# Shaping a minibinder against guanylate kinase

The target is guanylate kinase, the enzyme that transfers a phosphate from ATP to GMP. The site considered here combines helices and neighboring loops, offering a mixture of nonpolar side chains, charged groups and exposed backbone.

Target sequence: MKLITIIGPSGAGKDTVALMLSAILGYEVLCSYTTRPMREGEVDGKEHHFVKECNVPKSEMLAYTRYGNYEYWTEKKQVDGAAIYVIDEKGLMELMERCPKAKIITVYVSAKPETLKKRGISEERTDRDQYRVQIDFNSYDYVIPNNRSIFHLWDFVAFVAKKIREQELGIPNHAVK

The binder has 67 residues, with two helices to present to this site.

Starting design: MSKKEKLMEAFLKMFEIFQSVYRLIMKIARKSGDPKVKKEAKRLYRRLRKGFLKRLEEFEKKLDELF

This is the structural model for those sequences.
């Protein structure tokens, strides 16, 4: 299986990048399962797959997390060949351990603190982000800055999608030598 | 955010709708049990998505001319 993982701080635009990549590459964005009750206005299969309990062995999961009294997970069978997965750094490390045969492409979406503030991300969420597990920034396959307009973001995403498509087709990188 | 950027953002949200359409088409195709129906459903979706991407690129260029 092939997974395009989208990582980055809260409010960086990970969901937007996921939708853009999904449109260009034709891969679905994974929809996680949760034991959290569905809220008013939510739709089953859109925000999450809402279930009463987790009956899936961890060997069949891509990733698992617990937040408060509620469980969140994704399943290997949700992937039909390839998928896009918005995930945090801890989840990415777990995914690599659980699925060593999977082809994992890592895409980090960055934004400056001032940009996040303009987007209405609270200082509380920004402070919490500083306690996230850190992965060496140079180890991500792609980094997409999201500090300007949506057109600039689209141009970056389109370039990344092109590179991913070229690797799928075995097209050599001219700059290798 | 400019009117041009708001229109582009709204247009990009159509991709979420296309994913929902794909999930529905594939649910129906799997229920049929016929792998030929499943294969044709995937082909139809791929054509629709490709056409949408072409229109999106054309729309983006026209927005630059208008705004």
């Amino acid at each position: 299986m092939k997974l395009i993982t989208i990582i980055g701080p809260s409010g960086a635009g990970k969901d937007t990048v996921a939708l853009m990549l999904s449109a260009i590459l034709g891969y679905e964005v994974l929809c996680s399962y949760t034991t959290r009750p569905m809220r008013e206005g939510e739709v089953d299969g859109k925000e999450h797959h809402f279930v009463k309990e987790c009956n899936v062995p961890k060997s069949e999961m891509l990733a698992y997390t617990r937040y408060g009294n509620y469980e969140y997970w994704t399943e290997k069978k949700q992937v039909d060949g390839a998928a896009i997965y918005v995930i945090d750094e801890k989840g990415l490390m777990e995914l690599m351990e659980r699925c060593p045969k999977a082809k994992i492409i890592t895409v980090y979406v960055s934004a400056k603190p001032e940009t996040l503030k303009k987007r209405g991300i609270s200082e509380e969420r920004t402070d919490r982000d500083q306690y996230r597990v850190q992965i060496d920034f140079n180890s991500y396959d792609y980094v997409i800055p999201n500090n300007r307009s949506i057109f600039h973001l689209w141009d970056f995403v389109a370039f990344v999608a092109k590179k991913i498509r070229e690797q799928e087709l075995g097209i050599p990188n001219h700059a290798v030598k | 955010m400019s009117k041009k950027e708001k229109l582009m953002e709204a247009f990009l949200k159509m991709f979420e709708i296309f994913q929902s359409v794909y999930r529905l088409i594939m649910k129906i195709a799997r229920k049929s049990g016929d792998p030929k129906v499943k294969k044709e459903a995937k082909r139809l979706y791929r054509r629709l998505r490709k056409g949408f991407l072409k229109r999106l690129e054309e729309f983006e260029k026209k927005l630059d001319e208008l705004f």

All structures and binding changes described here are computational predictions, not experimental observations. Each step makes one or two swaps in the template, meaning the best design so far, and is judged against it.

## Around the target's F151

Step 1 swaps the binder's D64 for arginine, and predicted affinity improves. The starting design has no reliable pose, so there are no earlier contacts to compare. From helix 2, R64 rests against the target's F151, hydrogen-bonds to its backbone and forms a salt bridge with the target's D155. A positive charge plausibly suits this acidic neighbor better than a negative one. D64R enters the template.

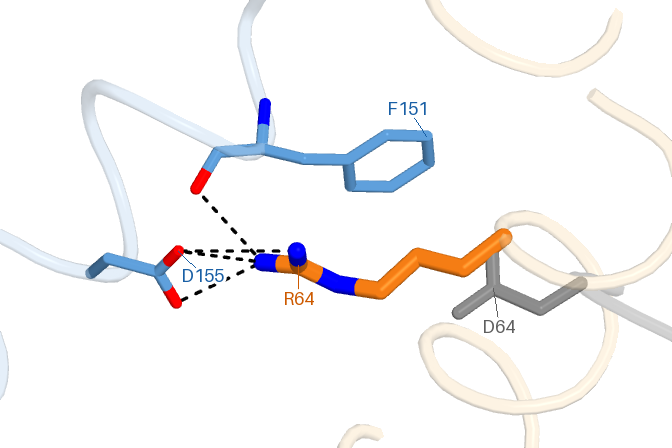
D64R beside the target's F151 and D155, with the old side chain in gray, the new one in orange and target residues in blue. Here and below, any dashes link polar atoms that lie close in one sampled model; the text counts only contacts that most of the models share.

Step 2 puts M8E on helix 1, and computed affinity rises relative to the template. Methionine touches the target's S149 and I150; glutamate keeps both and reaches F151, although the binder's R64 stops packing there. Even a charged side chain has a carbon stem that can lie against nonpolar groups. The swap is kept.

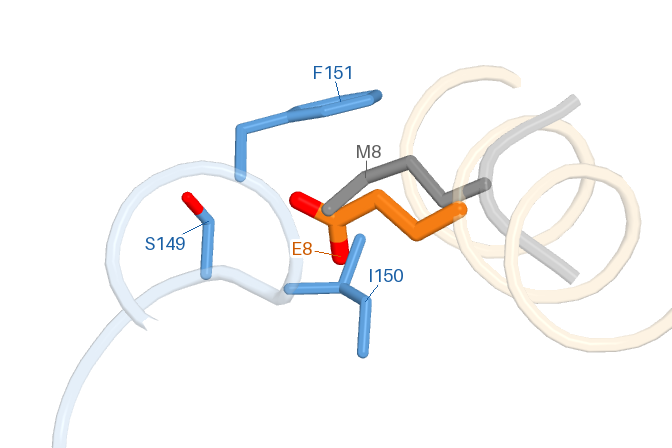
M8E with the target's S149, I150 and F151.

Step 3 is L63V on helix 2, and the prediction suggests better binding. Both side chains pack against the target's F151, while the binder's E8 loses its contact with the target's S149. These contacts do not explain the gain. V63 carries forward.

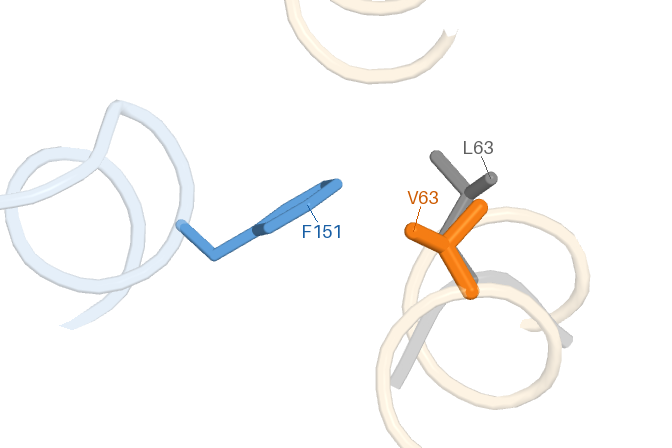
L63V next to the target's F151.

In step 4, the F11N variant looks like a far worse binder in the model. On helix 1, F11 nestles against the target's I150, F151 and W154, whereas the asparagine variant cannot be placed with confidence. A small polar amide is probably a poor substitute for an aromatic ring on so hydrophobic a patch. The template keeps F11.

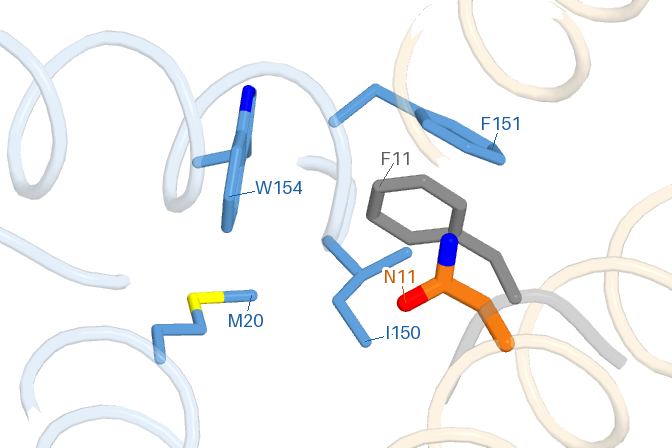
F11N among the target's M20, I150, F151 and W154.

## The target's A23 helix and nearby loops

Given K38Y and L53W together on helix 2, the step 5 variant is expected to fall far short of the template in binding. Beforehand, K38 forms a salt bridge with the target's D80, and L53 lies against the target's A23 and I24. Afterward, no dependable pose emerges. Tryptophan may crowd the target helix, or the lost charge may matter, but the pair cannot separate these causes. Both swaps are dropped.

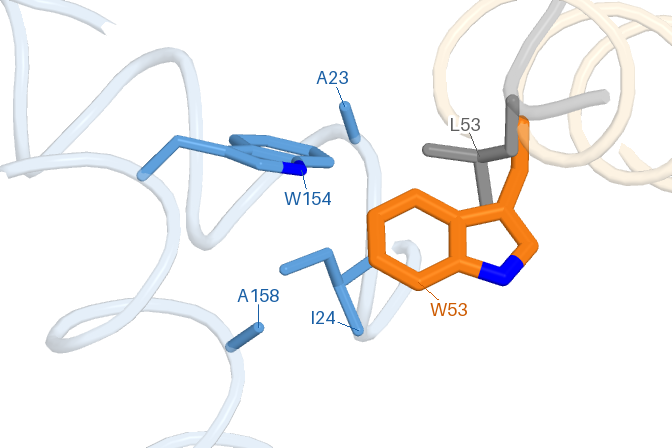
L53W with the target's A23, I24, W154 and A158.

The R49N mutant of step 6 is predicted to bind much less tightly than the template. From helix 2, arginine hydrogen-bonds to the backbone of the target's A23 and I24 and packs against A23 and G26, despite the target's positive R165 nearby. Asparagine keeps only the A23 contacts. The binder's F52 also leaves A23, while its Y22 gains a hydrogen bond to the target's E28. Arginine's reach and multiple donors likely suit the backbone carbonyls exposed near the end of this target helix. R49 stays.

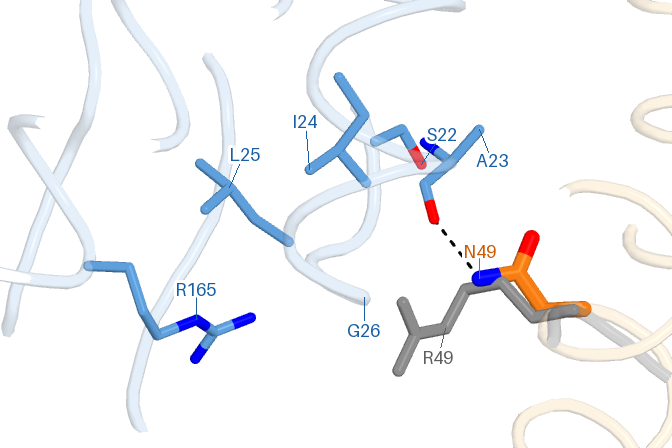
R49N beside the target's S22 through G26 and R165.

Step 7 combines R23D with K42I, and predicted affinity is compromised. R23, on helix 1, leans on the target's K46, and K42, on helix 2, pairs with the target's D80. Neither replacement holds a lasting contact, so either loss could be responsible. Notice that placing an acid near a target lysine does not guarantee a salt bridge. The template is unchanged.

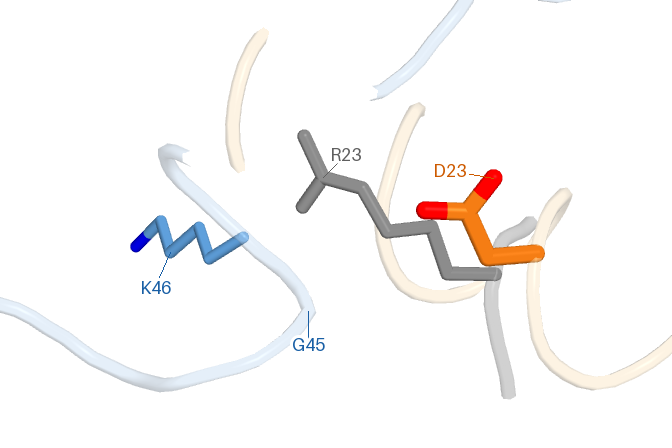
R23D near the target's G45 and K46.

Step 8 puts K4F and F15L on helix 1, and computed affinity increases. K4 has no stable partner, but F4 packs against the target's S149 and F151. L15 retains phenylalanine's contacts with the target's L19 and M20 while giving up A23 and W154. Elsewhere, the binder's E8 regains the target's S149 and hydrogen-bonds to the I150 backbone, and the binder's R23 bonds to the backbone of the target's V29. Wider coverage of F151 may help, though neither swap is tested alone. Both join the template.

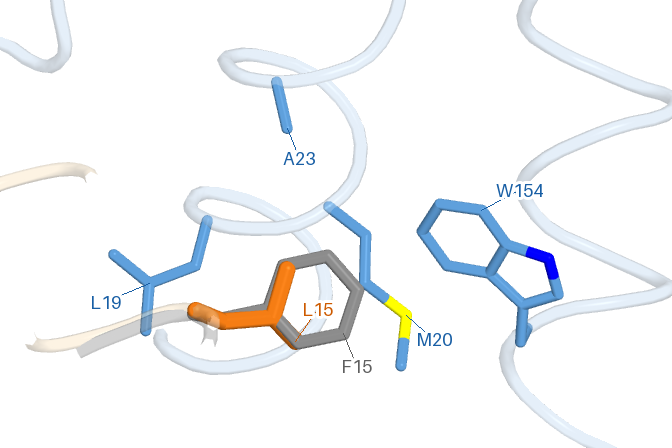
F15L facing the target's L19, M20, A23 and W154.

For step 9, modelling K42M with R49A suggests poorer binding. Methionine forfeits the salt bridge to the target's D80, and alanine loses all of arginine's contacts, including the backbone bonds to the target's A23 and I24. The binder's L15 and R23 also lose contacts with the target's L19 and K46, respectively. New links from the binder's Y22 to the target's G26 backbone, and from its K38 to D80, apparently do not compensate. Neither swap is adopted.

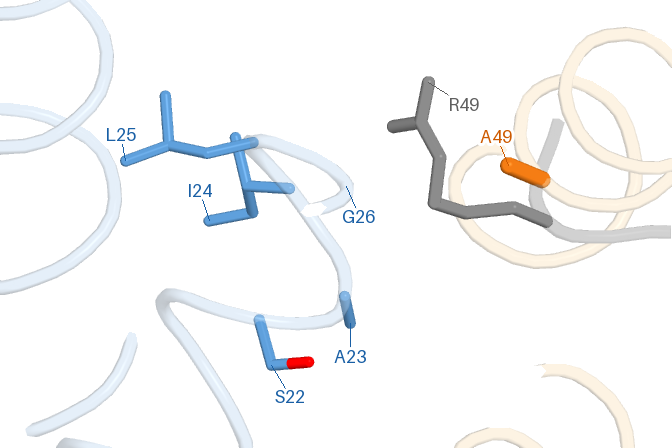
R49A alongside the target's S22 through G26.

## Across the site, from the target's E28 to W154

In step 10, the variant carrying Y22H and S60 in place of glutamate, E60S, looks like a better binder in the prediction. On helix 1, histidine packs against the target's E28 just as tyrosine does. On helix 2, E60 touches the target's F151 and W154 but sits close to the negative D155; serine keeps only the F151 contact. The binder's M26 now meets E28, and its R64 again rests on F151. Relief of charge repulsion is a reasonable explanation, but H22 may contribute too. Both are retained.

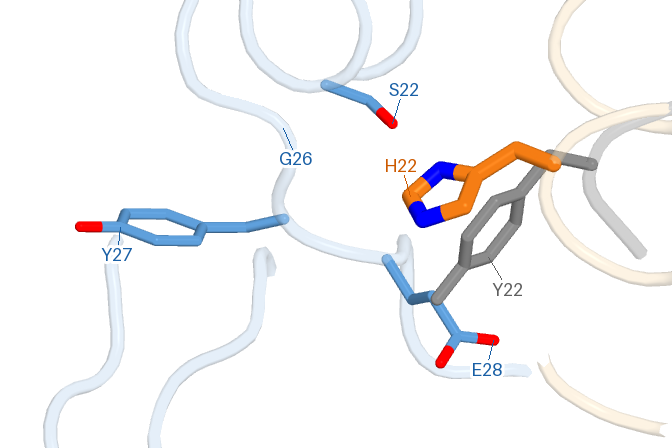
Y22H with the target's S22, G26, Y27 and E28.

Given L15W on helix 1, the step 11 variant is expected to bind far more weakly than the template. Tryptophan adds the target's A23 and W154 to leucine's L19 and M20. The binder's F18 also reaches A23, and its R64 bonds to the target's F151 backbone. However, the binder's R23, Y45 and L53 lose their respective contacts with the target's V29, G26 and W154. The bulky ring may shift how both helices sit, so added local contact need not mean a better fit. L15 remains.

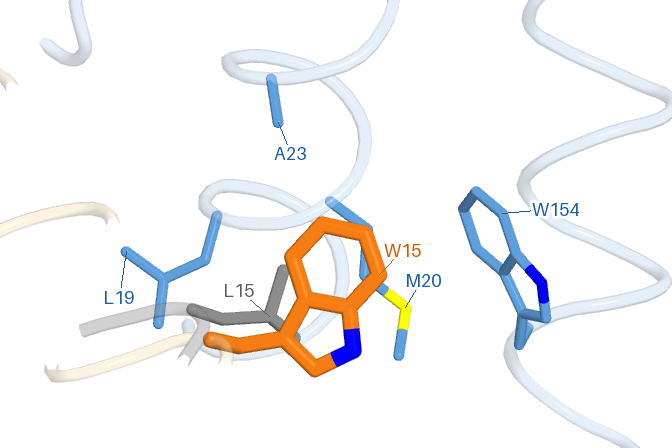
L15W among the target's L19, M20, A23 and W154.

## Along the binder's helices

The L7Y mutant of step 12 is predicted to bind about as well as the template. Either side chain on helix 1 only grazes the target's F151, which probably leaves the ring little to contribute. The binder's E57 gains a contact with the target's W154, without evident benefit. The template keeps L7.

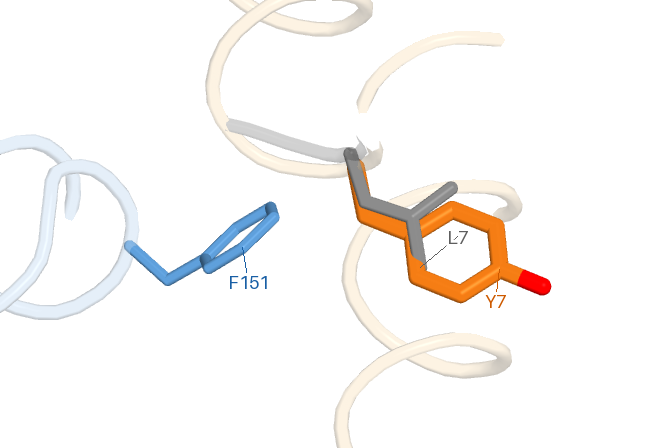
L7Y near the target's F151.

Step 13 is K54A on helix 2, and predicted affinity is essentially unaltered. Neither lysine nor alanine engages the target consistently, which fits a position outside the interface. The binder's R64 gains a hydrogen bond to the target's F151 backbone, but the swap is not carried forward.

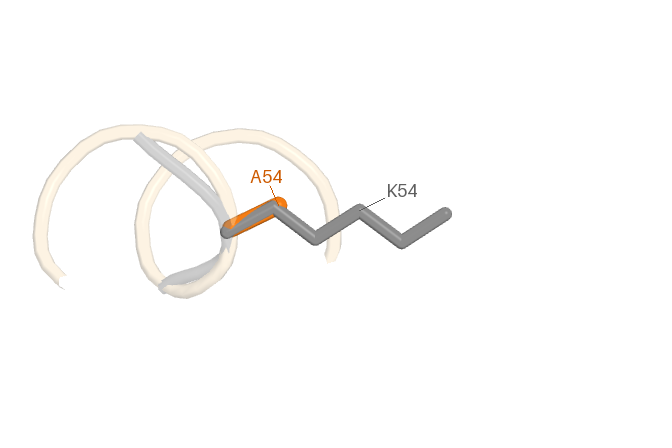
K54A, with no target residue near enough to be drawn.

Step 14 puts K42R on helix 2, and computed affinity roughly matches the template. Lysine forms a salt bridge with the target's D80, whereas arginine only brushes it. Perhaps a nearby positive charge is enough, or this bridge contributes little. K42 stays.

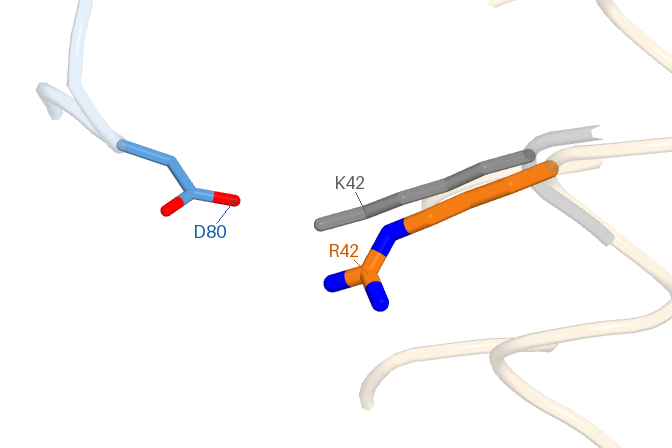
K42R beside the target's D80.

For step 15, modelling V21I suggests much the same binding. This helix 1 position has no persistent target contact with either residue, so the extra carbon presumably finds nothing to cover. The binder's E57 picks up the target's W154 while its S60 leaves the target's F151. V21 is retained.

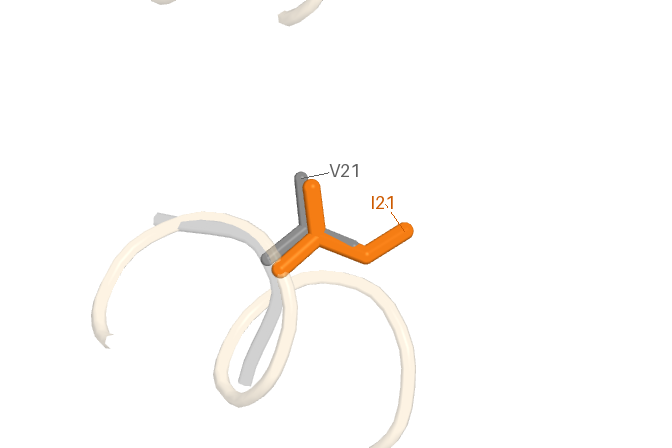
V21I, with no target residue close enough to show.

In step 16, the S60L variant looks neither better nor worse in predicted binding. On helix 2, leucine keeps serine's contact with the target's F151 and adds W154, but the binder's R64 stops packing against F151. These changes may offset each other. Both small and larger neutral side chains seem acceptable here, and the template keeps S60.

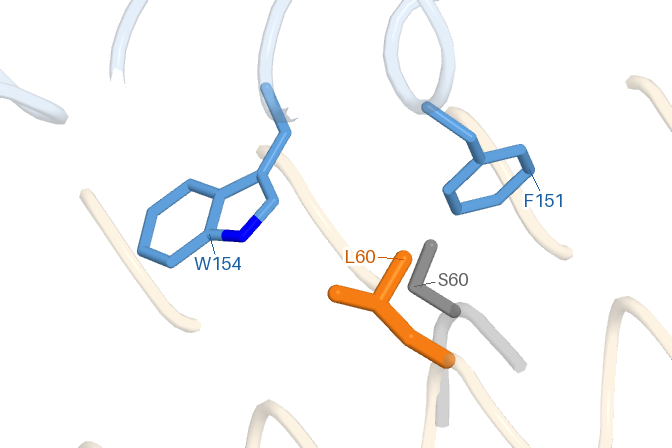
S60L against the target's F151 and W154.

## The whole interface

The best design is the template from step 10, carrying K4F, M8E, F15L, Y22H, E60S, L63V and D64R. It is predicted to bind far better than the start, with a confidently modelled interface.

Final design: MSKFEKLEEAFLKMLEIFQSVHRLIMKIARKSGDPKVKKEAKRLYRRLRKGFLKRLEEFSKKVRELF

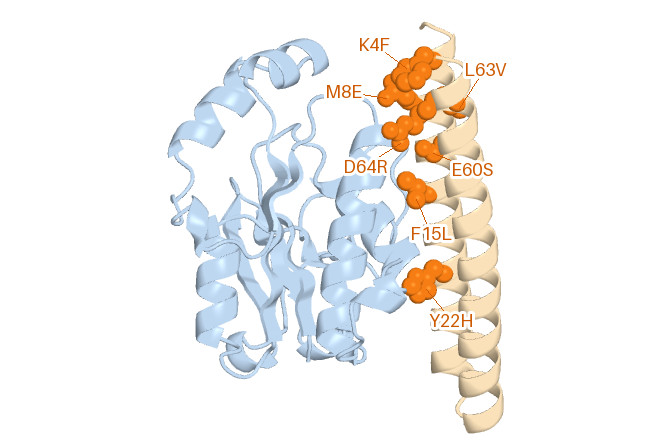
The final complex, with the target in pale blue, the binder in pale orange and side chains that differ from the start as orange spheres.

The predictions favor a binder that covers the target's hydrophobic I150, F151 and W154. The binder's aromatic F11 appears central, surrounded by F4, E8, L12, L53, L56, F59 and V63. Beside the target's D155, they favor a positive residue at binder position 64 and, less certainly, a neutral one at 60.

On the target's other helix, the favored design uses a moderately sized hydrophobic residue at binder position 15 against L19 and M20, and arginine at 49 to reach the A23 and I24 backbone. At the loops, the binder's H22, M26 and R30 meet the target's E28, its R23 bonds to the target's V29 backbone, and lysine or arginine serves at 42 near the target's D80.

The predictions argue against asparagine at binder position 11, tryptophan at 15 and a shortened side chain at 49. Tyrosine at 38, tryptophan at 53, aspartate at 23 and nonpolar residues at 42 deserve caution, though each appears only in a paired swap. Swaps at positions that scarcely reach the target, such as 7, 21 and 54, offer little predicted gain.